Researcher: The target is a bacterial hypervirulence associated protein with a TUDOR domain, and the site lies mostly on its strands and loops.

The target sequence is: MRKGTQVSWKYGTGTATGKIEETHKESVTRKLQGAEITRNGTPDNPAFLIVQENGDRVLKLQSEVKAAVPKAKK

The starting minibinder, 87 residues long, is: GKSKKQELIEIGQEIYKELGQSSAASEFKEDVLSMPSAAVEKELAILKNPEYRRERKEFLKRNPELKKKGISPARFFRIAKEVAKDL

The two are predicted to dock like this:
Amino acid sequence: MRKGTQVSWKYGTGTATGKIEETHKESVTRKLQGAEITRNGTPDNPAFLIVQENGDRVLKLQSEVKAAVPKAKK
Amino acid sequence: GKSKKQELIEIGQEIYKELGQSSAASEFKEDVLSMPSAAVEKELAILKNPEYRRERKEFLKRNPELKKKGISPARFFRIAKEVAKDL
């Protein structure tokens, strides 16, 4: 998945979406929404920095997300 | 002022402490930070209802298996949804 890809992930009992801003194939730590968040990315399961529509940023591993944008018809 | 996500995190962590599951507090915090704003407000309304603690206790008496395992964020919110039916 590349920068700009729309992705989805599960939270509690629902699904959220956002757009990939960064890809990290190594451990990454960011201060997000007032909290320090770590994801241990690897070449096979990279960590994505993702921005939500309201501007909030989250970190998710590739294994934690799905591509959310279907290919346009014709 | 305190954000709605921060408020939800604080209330949820208090509940985890009451249930003897404080070790789940960081997982819950990360789950809330990944939620959309509308969902955060919806969950807050449930948890802030004055009857929520009593109704949660009654629900868990009827469903004791939900308490004996660690309560994931998903289960936490499923319990809140079920309890909300009686609020």

Modeller: Every structure here, and the direction of every change in binding, is a computed prediction unconfirmed by measurement.

Researcher: After Pro36Ala, how well does this binder bind?

Modeller: Probably far less well. The binder's loop proline rests against target Tyr11 and Ala16, and with alanine no reliable binding pose emerges. The ring may supply both nonpolar contact and loop rigidity.

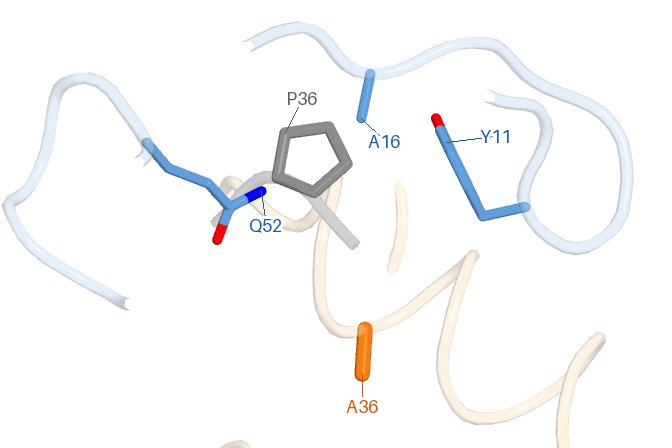
Pro36Ala is overlaid on the earlier pose, with the old side chain gray, the new one orange, and target Tyr11, Ala16 and Gln52 blue. Only one of the repeated predictions is pictured each time, with dashes for its possible hydrogen bonds; the text counts only contacts that most of the models share.

Researcher: If built, would a variant with Glu30Gly, Pro36Asn and Pro73Ile beat the starting design?

Modeller: It would probably fall far short, and its placement is uncertain. Besides the loop proline, it gives up the helix 2 glutamate that touches target Ile37 and pairs with Arg39. Binder Pro73 only grazes target Gly12. The effects cannot be separated.

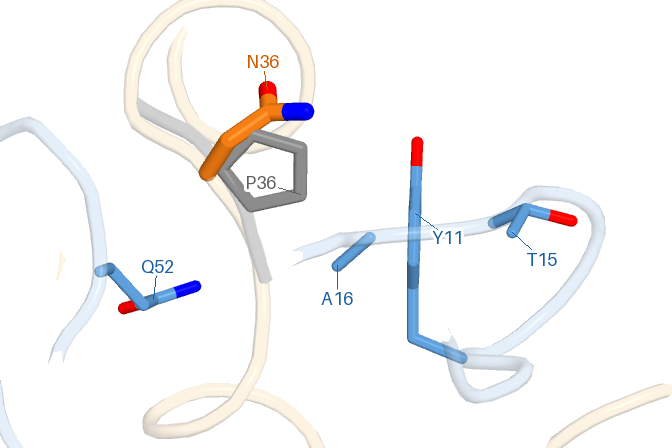
Pro36Asn is overlaid on the earlier pose beside target Tyr11, Thr15, Ala16 and Gln52.

Researcher: Does the binder attach better after Asp31Gln, Met35Tyr and Phe77His?

Modeller: No, it is predicted to attach much less well, with no dependable pose. Binder Asp31 and Met35 both lie against target Tyr11, and Asp31 hydrogen-bonds to the target's Gly12 backbone. Larger replacements may disturb that fit, though the substitution at 77 could contribute.

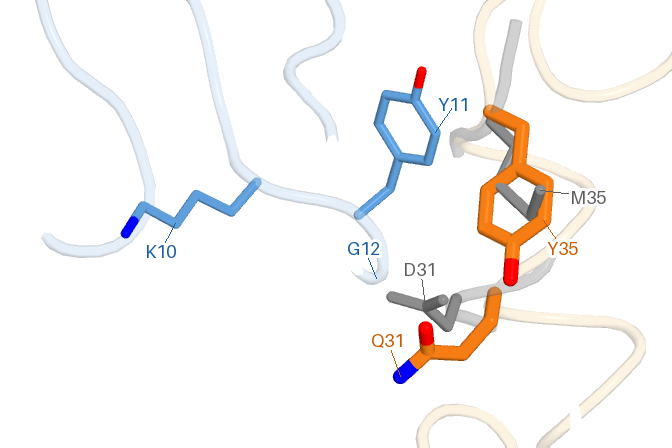
Met35Tyr and Asp31Gln appear with target Lys10, Tyr11 and Gly12.

Researcher: Is binding impaired, preserved or enhanced by Leu33Ala?

Modeller: Severely impaired, in the prediction. This helix 2 leucine touches target Gln33 and bonds to it through its backbone, whereas alanine meets target Ile37. Binder Lys5 and Ser34 also lose their hydrogen bonds to target Gln52, suggesting that the smaller side chain lets the binder shift.

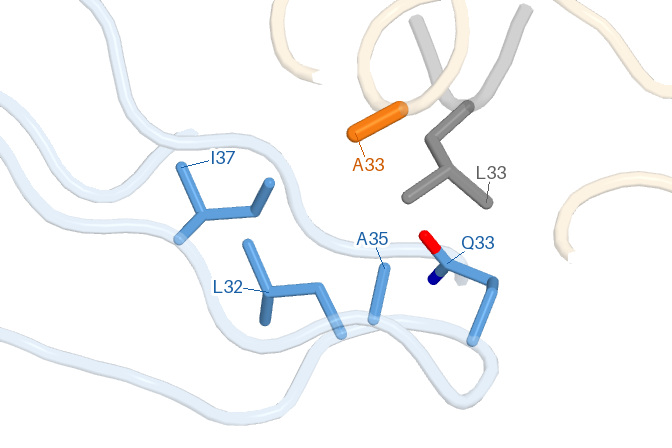
Leu33Ala appears with target Leu32, Gln33, Ala35 and Ile37.

Researcher: How well does it bind after Ser34Gly?

Modeller: Probably better than before. Glycine gives up serine's packing against target Trp9 but keeps the backbone hydrogen bonds to Trp9 and Gln52. Nearby in helix 2, Lys29 and Leu33 gain contact with target Ala35, and Lys29 bonds to the target's Glu36 backbone, although hydrogen bonds to target Gln33 disappear. Removing the side chain may let the helix settle more snugly. This becomes the working design.

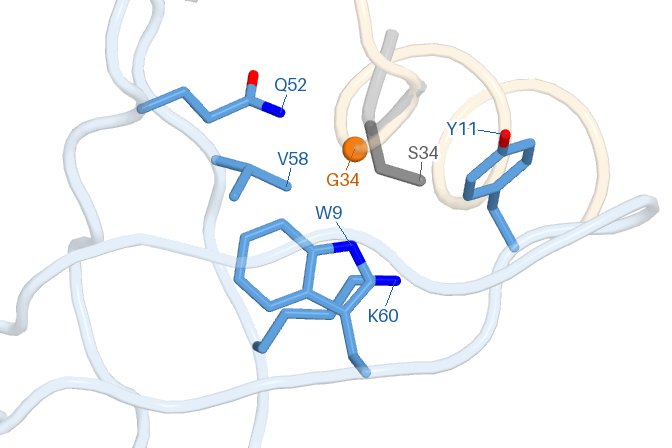
Ser34Gly appears with target Trp9, Tyr11, Gln52, Val58 and Lys60.

Researcher: Would adding Asp31Glu, Gly34His and Glu43Asp beat the working design?

Modeller: Probably not; it would fall well short, with no convincing pose. Histidine may crowd the backbone's approach to target Trp9, and the longer acid at 31 may misplace the bond to target Gly12. Neither is tested alone.

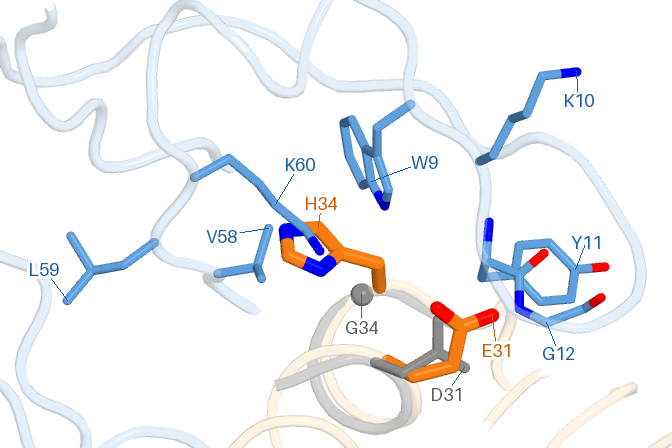
Gly34His and Asp31Glu are overlaid on the earlier pose near target Trp9, Tyr11, Gly12 and Val58.

Researcher: With Gln6Glu, Leu33Ala and Gly34Asn, does it attach better?

Modeller: No, far weaker attachment is expected, and the pose is unresolved. Binder Gln6 is peripheral, but Leu33 now nestles against target Leu32, Ala35 and Ile37. Trimming it while restoring a side chain at 34 plausibly unseats helix 2.

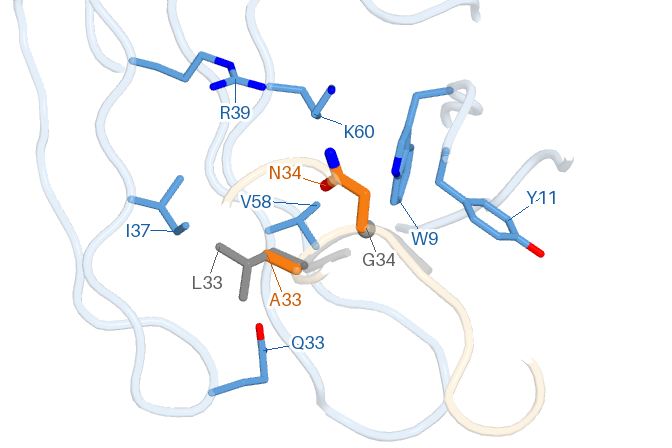
Gly34Asn and Leu33Ala appear with target Trp9, Tyr11, Gln33 and Ile37.

Researcher: What does Ala39Arg do to binding?

Modeller: It is predicted to impair it greatly. This helix 3 alanine sits against target Tyr11, where a long, charged arginine may lack room. The variant has no trustworthy pose to confirm that.

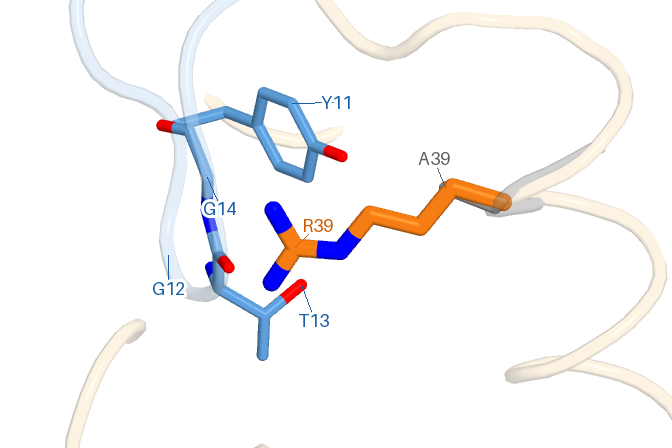
Ala39Arg is overlaid on the earlier pose beside target Tyr11, Gly12, Thr13 and Gly14.

Researcher: After Lys5Leu, how well does it bind?

Modeller: Probably much less well. The helix 1 lysine forms a salt bridge with target Asp56 and a hydrogen bond to Gln52. Leucine still touches target Gln33 but can make neither polar interaction, and binder Gly34 loses its bond to target Gln52 too. The charged tip seems to matter.

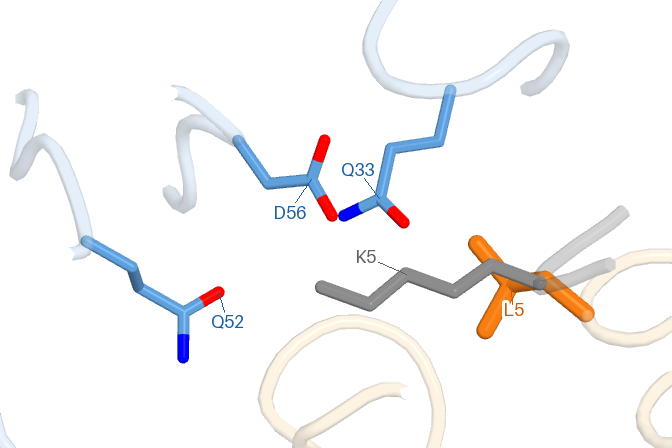
Lys5Leu appears with target Gln33, Gln52 and Asp56.

Researcher: Would a variant carrying Gln6Glu, Asp31Met and Gly34Ala outdo the working design?

Modeller: Most likely it would trail far behind. Methionine still touches target Tyr11 but drops the hydrogen bond to Gly12. Alanine presses on target Trp9 and keeps that backbone bond, while losing the one to Gln52. Binder position 6 stays marginal, so the missing bonds are the likelier causes.

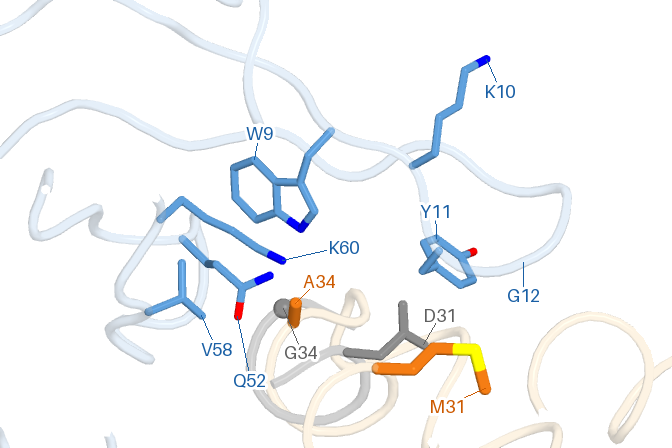
Gly34Ala and Asp31Met appear with target Trp9, Tyr11, Gly12 and Gln52.

Researcher: Does it attach better with Gln6Asn, Asp31Leu and Ala74Gly?

Modeller: No, modelled attachment is far poorer. Leucine also keeps contact with target Tyr11 without bonding to Gly12, and glycine in helix 5 only skims Gly12, where alanine rests against it. Together they may loosen the hold on that target loop.

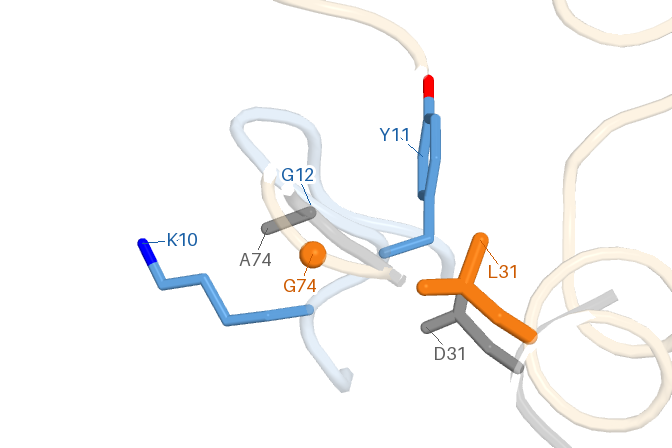
Asp31Leu and Ala74Gly appear with target Lys10, Tyr11 and Gly12.

Researcher: Is binding enhanced, preserved or impaired by Gln6Ser, Glu30Asp and Leu33Gln?

Modeller: Heavily impaired, by prediction, with no credible pose. Polar glutamine may suit the target's nonpolar Leu32, Ala35 and Ile37 poorly. The acid facing target Arg39 also shortens, but this step cannot isolate that effect.

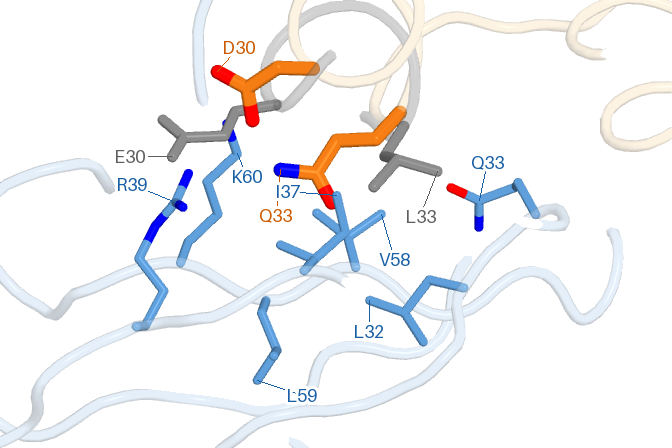
Leu33Gln and Glu30Asp appear with target Leu32, Ile37, Arg39 and Lys60.

Researcher: How well does it bind with Phe77Arg?

Modeller: Probably far less well. The helix 5 phenylalanine leans on target Thr13, while arginine only brushes Tyr11 and Gly12. New binder contacts with target Gln33 apparently cannot make up for the missing ring and the contacts lost along helix 2.

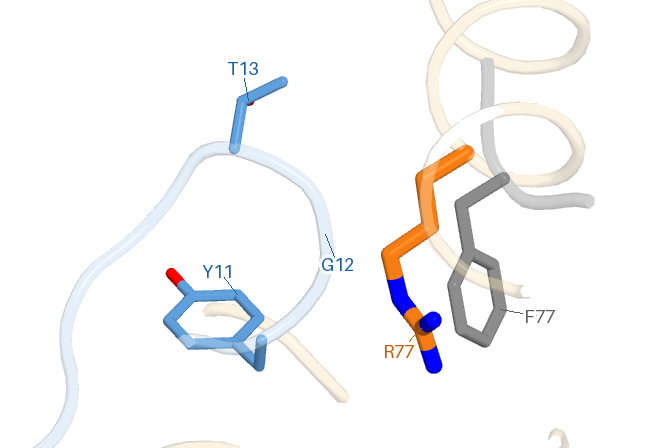
Phe77Arg appears with target Tyr11, Gly12 and Thr13.

Researcher: Assuming Glu43Ser were built, would it beat the working design?

Modeller: Probably not; it would fall short. The helix 3 glutamate scarcely reaches target Thr13, and serine makes no lasting contact, so local contacts explain little. Helix 2 loses contacts with target Ala35, Glu36 and Ile37, which suggests an indirect effect.

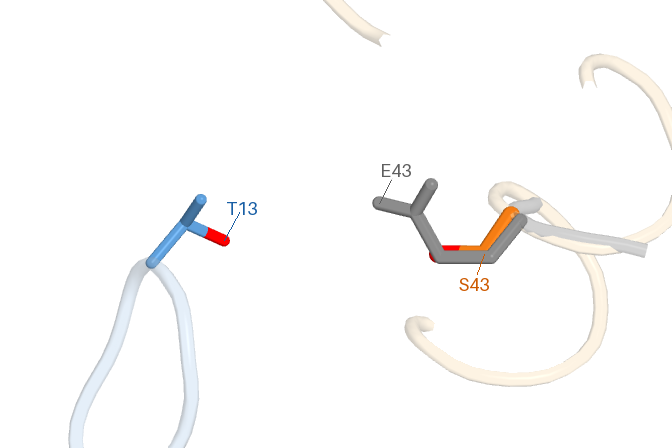
Glu43Ser appears with target Thr13.

Researcher: After Ile9Tyr, Glu30Asp and Phe77Tyr, does it attach better?

Modeller: Yes, it is predicted to attach better. In helix 1, isoleucine hardly reaches target Ala35, whereas tyrosine lies against Gln33 and hydrogen-bonds to the backbones of both. Binder Asp30 gives up packing but pairs with target Lys60 as well as Arg39, despite the like charge of target Glu64 nearby. Binder Tyr77 keeps a ring, now against target Gly12 instead of Thr13. No single substitution can take the credit, and all three join the working design.

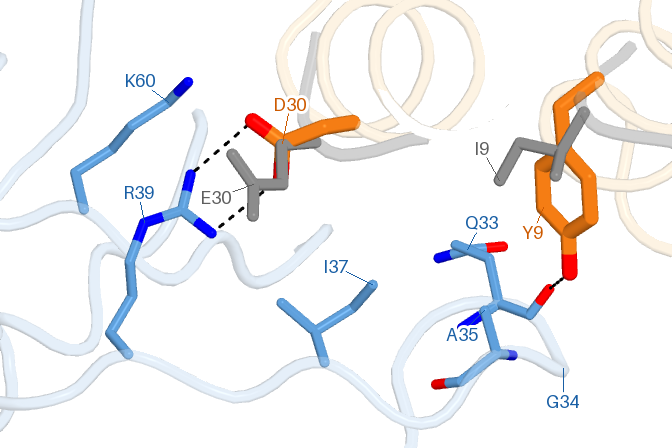
Glu30Asp and Ile9Tyr appear with target Gln33, Ala35, Arg39 and Lys60.

Researcher: How does Pro73Lys affect binding?

Modeller: It is expected to impair it. The helix 5 proline only grazes target Gly12, and lysine finds no steady partner. Neighbouring Ala74 loses its contact with target Gly12, so proline may help position it.

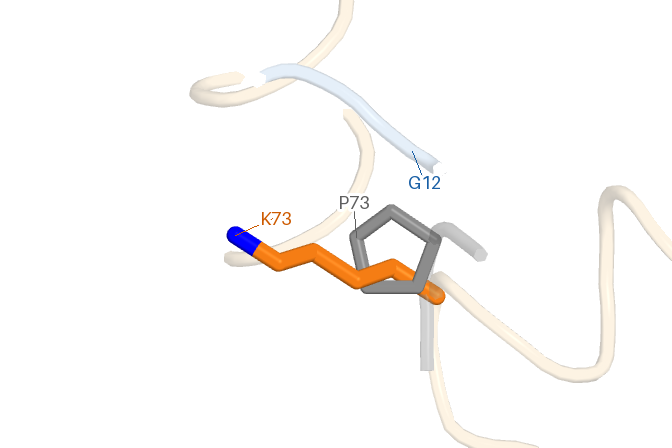
Pro73Lys appears with target Gly12.

Researcher: How well does it bind after Lys29Trp, Ala39Ser and Tyr77Asn?

Modeller: Probably much less well, and no clear pose emerges. The original residues touch target Ala35, Tyr11 and Gly12, respectively. Added bulk at 29, polarity at 39 or the lost ring at 77 could each be responsible.

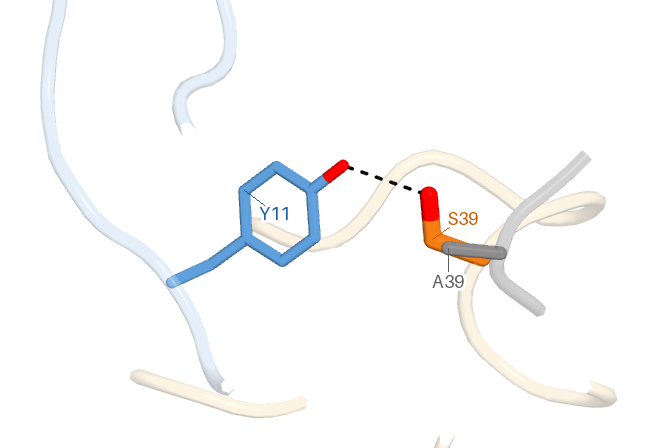
Ala39Ser appears with target Tyr11.

Researcher: Which design is best overall?

Modeller: The one carrying Ile9Tyr, Glu30Asp, Ser34Gly and Phe77Tyr. It is predicted to bind far better than the start, with a confidently modelled interface.

Its sequence is: GKSKKQELYEIGQEIYKELGQSSAASEFKDDVLGMPSAAVEKELAILKNPEYRRERKEFLKRNPELKKKGISPARFYRIAKEVAKDL

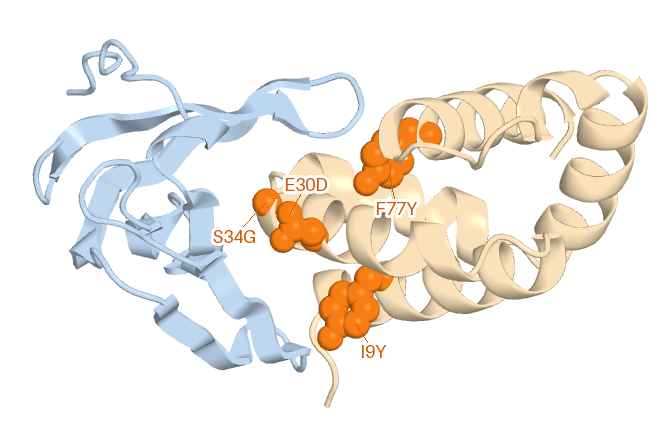
The final complex shows the target pale blue, the binder pale orange, and the side chains that differ from the start as orange spheres.

Researcher: What does this target want from a binder?

Modeller: Single substitutions give the clearest guidance. The predictions favor binder Gly34, whose backbone bonds to target Trp9 and Gln52; binder Pro36 and a small Ala39 against target Tyr11; a nonpolar Leu33 beside target Ile37; and a positive Lys5 facing target Asp56. They also favor an aromatic ring at binder position 77 near target Gly12, and keeping binder Glu43 and Pro73 despite their slight contact.

Combined steps suggest, less firmly, tyrosine at binder position 9 to reach the target backbone, aspartate at 30 for target Arg39 and Lys60, and aspartate at 31 for target Gly12. The predictions argue against bulk at binder positions 34 and 39, a smaller or polar residue at 33, and nonpolar replacements at 5 and 31, which keep contact but lose hydrogen bonds.